Mutations in a minibinder against a UVR domain-containing protein

Target, a UVR domain-containing protein: MTDRTRLEQRLAWALHGIRQSWGYADSARQVLDQLADAFPGEVEAAARISHLEGELRSMEFQRDTARAQLRAHIARAERKAERQ

Starting binder: MSREKLIKRLLKKLKKIRKDLLKLFKKLESDPSDEIVAEIEEKFDQWDRAMIAARILVEIIKND

The two are predicted to dock like this:
Amino acid sequence: MTDRTRLEQRLAWALHGIRQSWGYADSARQVLDQLADAFPGEVEAAARISHLEGELRSMEFQRDTARAQLRAHIARAERKAERQ
Amino acid sequence: MSREKLIKRLLKKLKKIRKDLLKLFKKLESDPSDEIVAEIEEKFDQWDRAMIAARILVEIIKND
Repeated sequence: MTDRTRLEQRLAWALHGIRQSWGYADSARQVLDQLADAFPGEVEAAARISHLEGELRSMEFQRDTARAQLRAHIARAERKAERQ
Repeated sequence: MSREKLIKRLLKKLKKIRKDLLKLFKKLESDPSDEIVAEIEEKFDQWDRAMIAARILVEIIKND
């Protein structure tokens, strides 16, 4: 399996769960074909990518924090059920 | 659609998912039901998948 083909399969899996919100226009193949165009300016692209990575790390932290809140809610609900 | 726009669109989607989750957590406070928990779990699945898609796209760009 080629590296591009493996990436297409994994991207398709990730996008499947959000495709309703995405609007059906994109597939992993179409997204990767759009990315096959040459990036202009490697230095400026690197700076923009670094910023995007920072935003992704922030969203990951926020997701993990929100998940902890749900776990706390479930634990409180379980303690309440045990007292009844 | 440019590569930057695709990644920014995914970030916008991630921020929308977060906003929807905040509303669901408020709803859960007034209605602690299994149905609301299930809606929250579905939003986390959407968040997880969008994060993976965004990371793959960034990695593709970095390796070009």

All structures and effects on binding described here were computed, not measured.

1. After mutation of binder leucine 10 to phenylalanine and proline 32 to alanine, predicted affinity was lower than for the starting design, which remained the template. Leu10 had grazed target Ile18 and Trp22, while loop residue Pro32 had no persistent contact. The candidate could not be placed reliably, and these sparse contacts did not explain the loss.

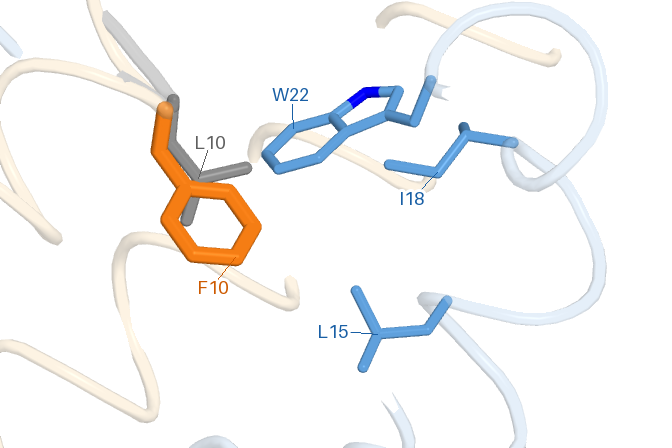
Leucine 10 to phenylalanine near target Ile18 and Trp22, with the old side chain gray, the new orange and target residues blue. Here and below, any dashes link polar atoms that lie close in one sampled model; the text goes by what most predictions agree on, which may be fewer bonds.

2. Mutating arginine 9 to isoleucine, phenylalanine 44 to leucine and methionine 51 to isoleucine left a weaker predicted binder. Arg9 had hydrogen-bonded to the backbone of target Trp22, which an isoleucine side chain cannot do. In the binder's second helix, Phe44 had lain against target Arg63, Ala66, Arg67 and Leu70, and Met51 against target Leu56, Met59 and Glu60. The new contacts were uncertain.

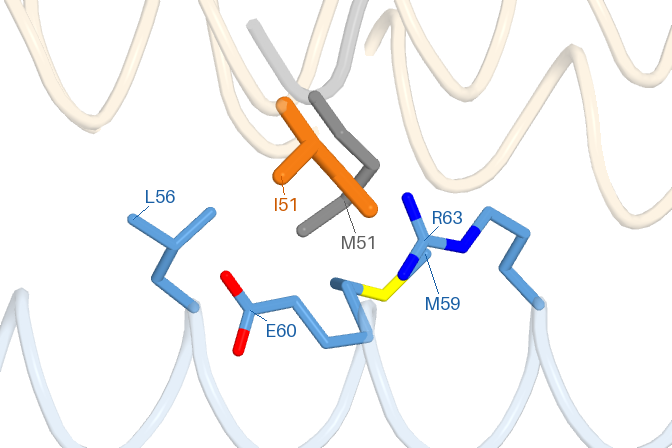
Methionine 51 to isoleucine, with target Leu56, Met59 and Glu60.

3. With phenylalanine 44 changed to methionine and methionine 51 to leucine, the candidate was expected to bind worse. No dependable binding mode emerged. Both side chains stayed hydrophobic, so altered shape along the target helix may have mattered.

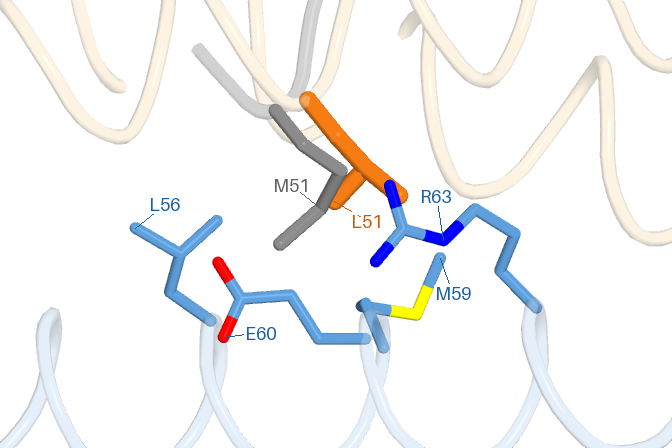
Methionine 51 to leucine, with target Leu56, Met59 and Glu60.

4. After mutation of glutamate 4 to tyrosine and phenylalanine 44 to glutamate, computed affinity fell. The complex was unresolved, but tyrosine lacked the charge that had paired Glu4 with target Arg48, and glutamate was plausibly a poor partner for target Ala66 and Leu70.

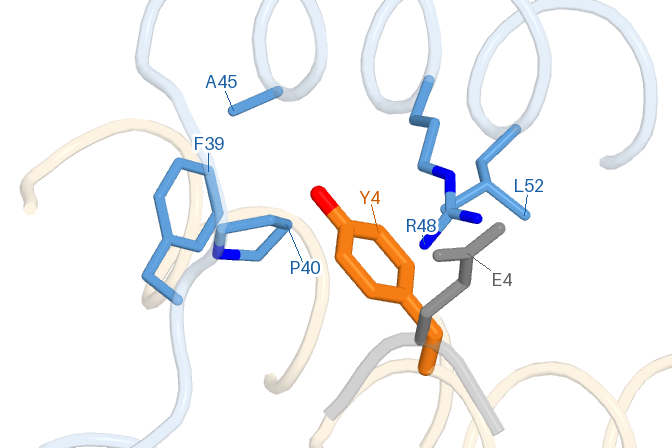
Glutamate 4 to tyrosine, with target Phe39, Arg48 and Leu52.

5. Mutating arginine 3 to leucine, phenylalanine 25 to valine and lysine 62 to valine gave a weaker predicted binder. Arg3 had hydrogen-bonded to the backbone of target Leu35, Phe25 had covered target Ala66, Gln69 and Leu70, and Lys62 had formed a salt bridge with target Glu53. Lost polar bonds or reduced packing could have been responsible, although the new orientation was unclear.

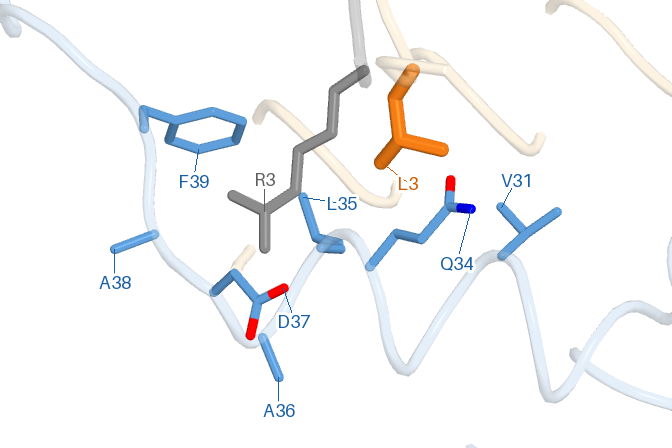
Arginine 3 to leucine, with target Leu35 and Phe39.

6. With methionine 51 changed to lysine, isoleucine 52 to alanine and isoleucine 61 to threonine, binding was predicted to worsen. Ile52 had rested on target Trp13, and Ile61 on target Phe39 and Ile49. All three mutations reduced the second helix's hydrophobicity, a possible cause, but no trustworthy structure showed their effects.

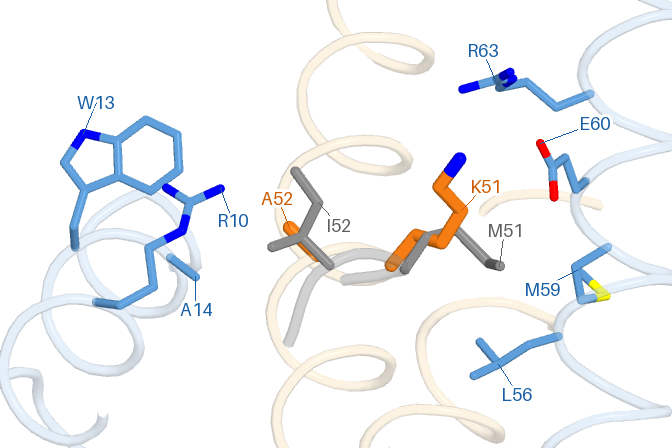
Methionine 51 to lysine and isoleucine 52 to alanine, with target Trp13, Leu56 and Glu60.

7. After mutation of aspartate 48 to serine and arginine 55 to alanine, modelled affinity was lower. Asp48 had formed salt bridges with target Arg63 and Arg67, and Arg55 with target Glu60. Losing these may have outweighed any relief of repulsion between Arg55 and target Arg63, though the candidate's placement was uncertain.

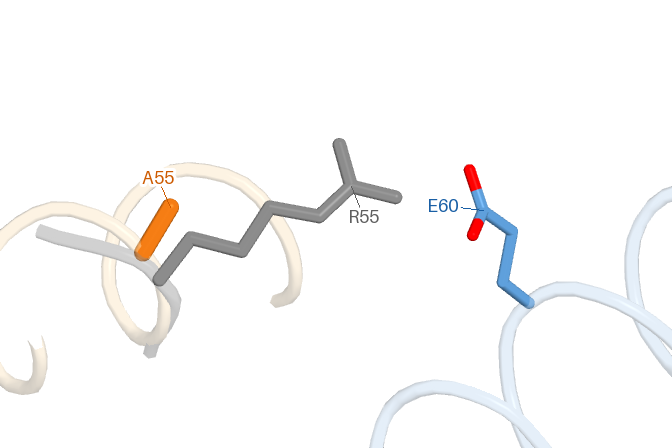
Arginine 55 to alanine, overlaid on the template's pose, with target Glu60.

8. Mutating leucine 6 to methionine, arginine 18 to tyrosine and lysine 62 to arginine weakened predicted binding. Leu6 had only brushed target Trp22 and Val31, whereas Arg18 had contacted target Met59 and hydrogen-bonded to target Gln62. Position 62 kept its charge, making Tyr18 the sharpest chemical change, but the poorly defined complex did not identify a cause.

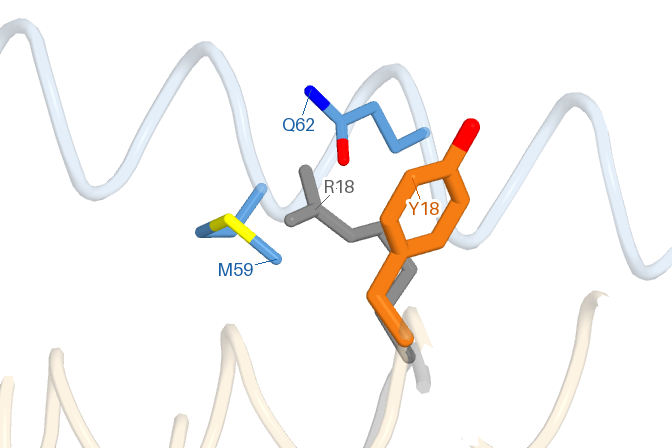
Arginine 18 to tyrosine, with target Met59 and Gln62.

9. With arginine 9 changed to tyrosine, aspartate 48 to asparagine and alanine 53 to isoleucine, the candidate was expected to bind less well. Asparagine removed the charge facing target Arg63 and Arg67, and isoleucine added bulk where Ala53 had skimmed target Leu11, Ala14 and Leu15. No reliable arrangement was found, and neither change could be separated from the loss of Arg9.

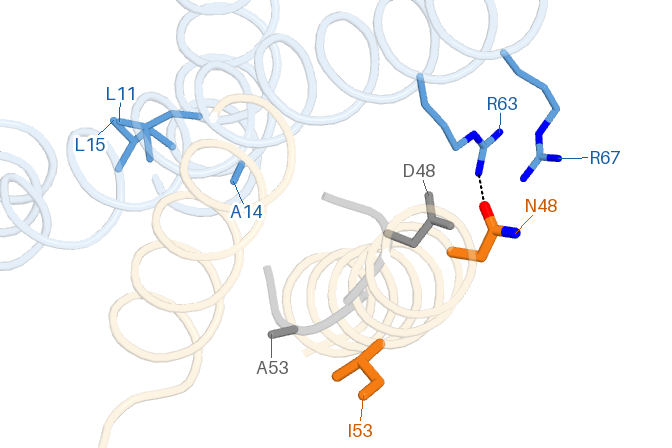
Aspartate 48 to asparagine and alanine 53 to isoleucine, with target Ala14, Arg63 and Arg67.

10. After mutation of methionine 51 to serine and valine 58 to isoleucine, predicted affinity was far higher. Ser51 exchanged methionine's packing for a hydrogen bond to target Glu60. Ile58 kept valine's contact with target Glu53 and also reached target Leu56. A small hydroxyl probably suited the carboxylate, while the larger Ile58 may have covered the leucine that Met51 had left. Neither mutation was tried alone, and both entered the new template.

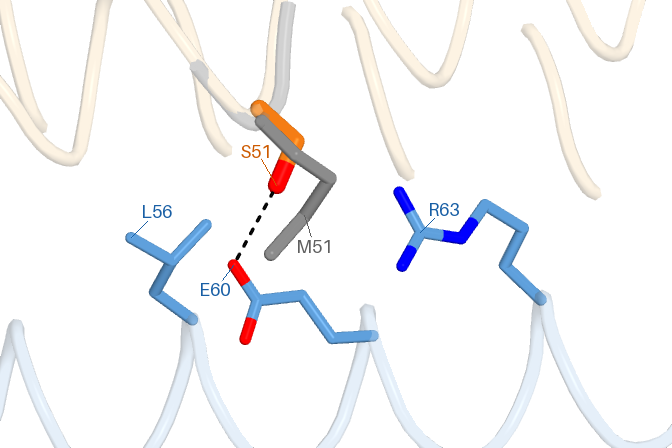
Methionine 51 to serine, with the earlier binder overlaid on the candidate's pose beside target Leu56, Glu60 and Arg63.

11. Mutating leucine 14 to proline, phenylalanine 25 to methionine and phenylalanine 44 to methionine left a far weaker predicted binder than the new template. Leu14 had contacted target Met59, and both aromatic rings had met target Ala66 and Leu70. The candidate lacked a credible bound position. Proline may have disrupted the first helix, compounding any loss of packing.

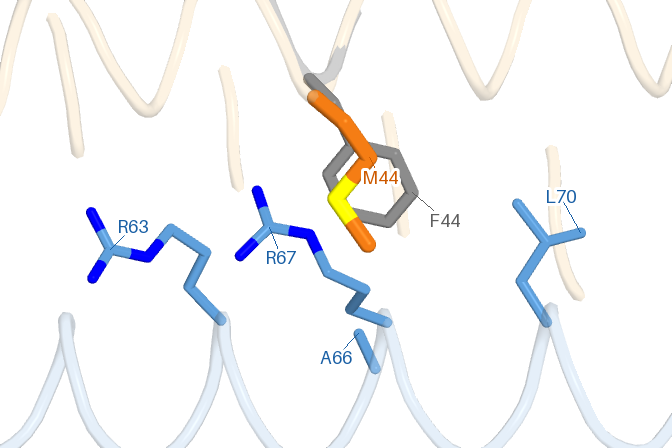
Phenylalanine 44 to methionine, with target Arg63, Ala66, Arg67 and Leu70.

12. With leucine 11 changed to asparagine, serine 30 to glutamate and aspartate 48 to serine, binding was predicted to be much worse. Leu11 had nestled among target Leu52, Glu55 and Leu56, while Ser30 had no lasting contact. The new geometry was uncertain. A polar amide probably suited the target's leucines poorly, although the Asp48 salt bridges were also removed.

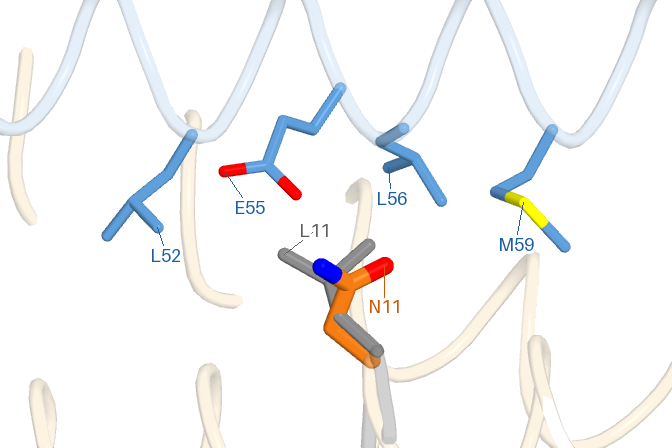
Leucine 11 to asparagine, overlaid on the template's pose, with target Leu52, Glu55 and Leu56.

13. After mutation of leucine 28 to glutamine and tryptophan 47 to glutamine, computed affinity was much lower. Leu28 had leaned on target His73, and Trp47 had spanned target Met59, Gln62 and Arg63. Glutamine was unlikely to replace the broad indole surface, but the mutations were not separated and their contacts could not be established.

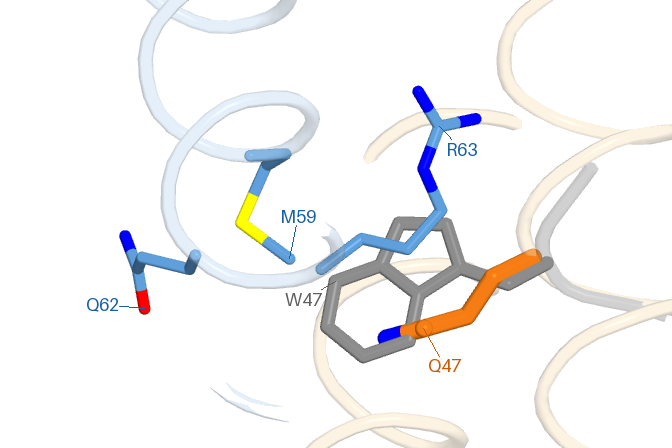
Tryptophan 47 to glutamine, overlaid on the template's pose, with target Met59, Gln62 and Arg63.

14. Mutating glutamate 4 to aspartate, lysine 8 to glutamine and lysine 15 to glutamate produced a far weaker predicted binder. Asp4 preserved the salt bridge to target Arg48, but Gln8 largely withdrew from target Leu52. Glu15 lost lysine's salt bridge to target Glu55 and most of its contact with target Met59. The binder shifted, and Lys62 gained contact with target Ile49. Repulsion between Glu15 and target Glu55 plausibly contributed to the decline.

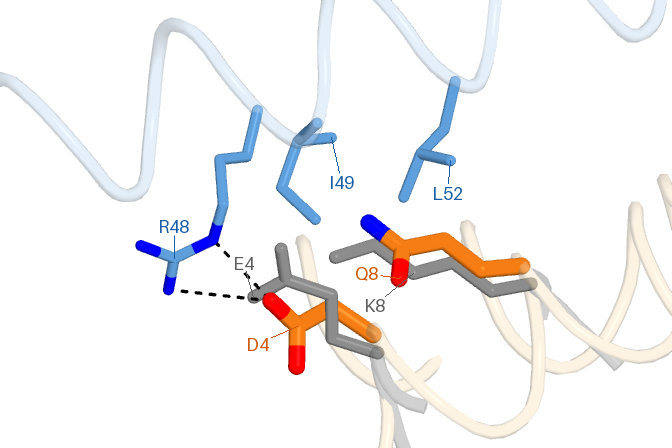
Glutamate 4 to aspartate and lysine 8 to glutamine, with target Arg48, Ile49 and Leu52.

15. With lysine 15 changed to arginine, phenylalanine 44 to leucine and isoleucine 60 to glutamate, the candidate was expected to bind better. Arg15 maintained the salt bridge to target Glu55 and the contact with target Met59. Of phenylalanine's partners, Leu44 kept only target Arg67, while binder Val37 newly reached target Leu70. Position 60 had no stable contact in either template or candidate. The contacts did not clearly explain the gain, and Leu44 had also appeared in the weaker candidate 2. All three mutations were carried into the template.

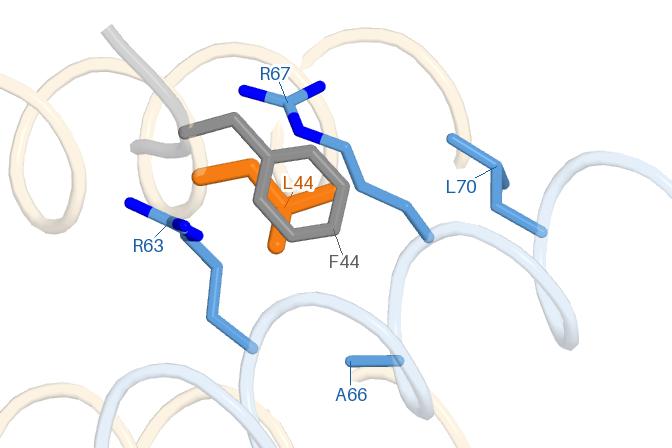
Phenylalanine 44 to leucine, with target Arg63, Ala66, Arg67 and Leu70.

16. After mutation of leucine 14 to asparagine, aspartate 48 to serine and isoleucine 52 to threonine, predicted affinity was about the same. Asn14 loosened the contact with target Met59, and position 52 had no regular partner before or after. Ser48 replaced the salt bridges to target Arg63 and Arg67 with hydrogen bonds, and Leu44 gained a backbone hydrogen bond with target Arg67. Arg55 lost a salt bridge to target Glu53, and Ile58 lost contact with target Leu56. Gains and losses may have balanced, and the template was kept.

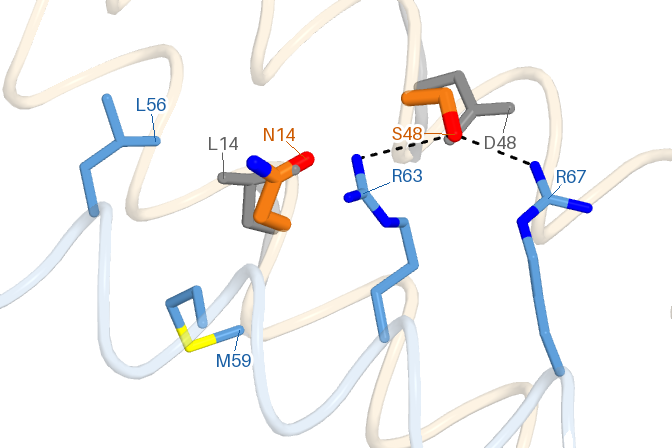
Aspartate 48 to serine and leucine 14 to asparagine, with target Met59, Arg63 and Arg67.

The best design was candidate 15, which carried Arg15, Leu44, Ser51, Ile58 and Glu60. It was predicted to bind far better than the starting design, through a confidently modelled interface.

Final binder: MSREKLIKRLLKKLRKIRKDLLKLFKKLESDPSDEIVAEIEEKLDQWDRASIAARILIEEIKND

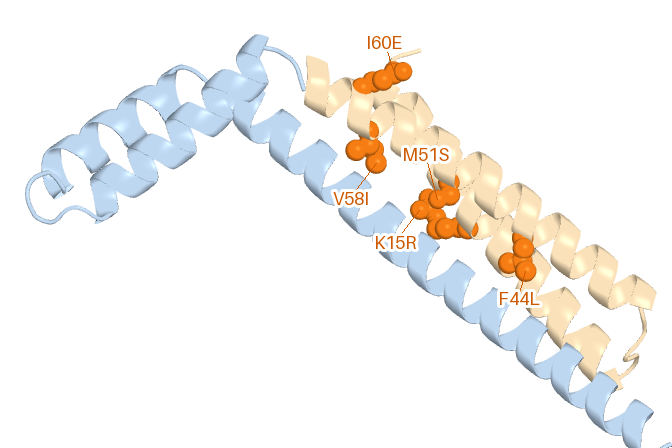
The final complex, with the target pale blue, the binder pale orange and side chains differing from the start as orange spheres.

Overall, the predictions favored two binder helices lying along the target's helical surface from Arg48 to His73. Hydrophobic side chains formed the core: Ile7 and Leu11 at target Leu52, Ile58 at target Leu56, Trp47 at target Met59, Phe25 at target Leu70 and Leu28 at target His73. Complementary charges flanked them, with acidic Glu4 facing target Arg48, Asp45 and Asp48 facing target Arg67, and basic residues at binder positions 15, 55 and 62 meeting target Glu55, Glu60 and Glu53, respectively. The largest predicted gain paired a small hydrogen-bonding residue at binder position 51 with isoleucine at 58. In some combinations, leucine sufficed at 44 and serine at 48.

Although every candidate combined mutations, the predictions argued most strongly against proline within the binder's first helix, polar replacements for Leu11, Leu28 or Trp47, and an acidic residue at position 15.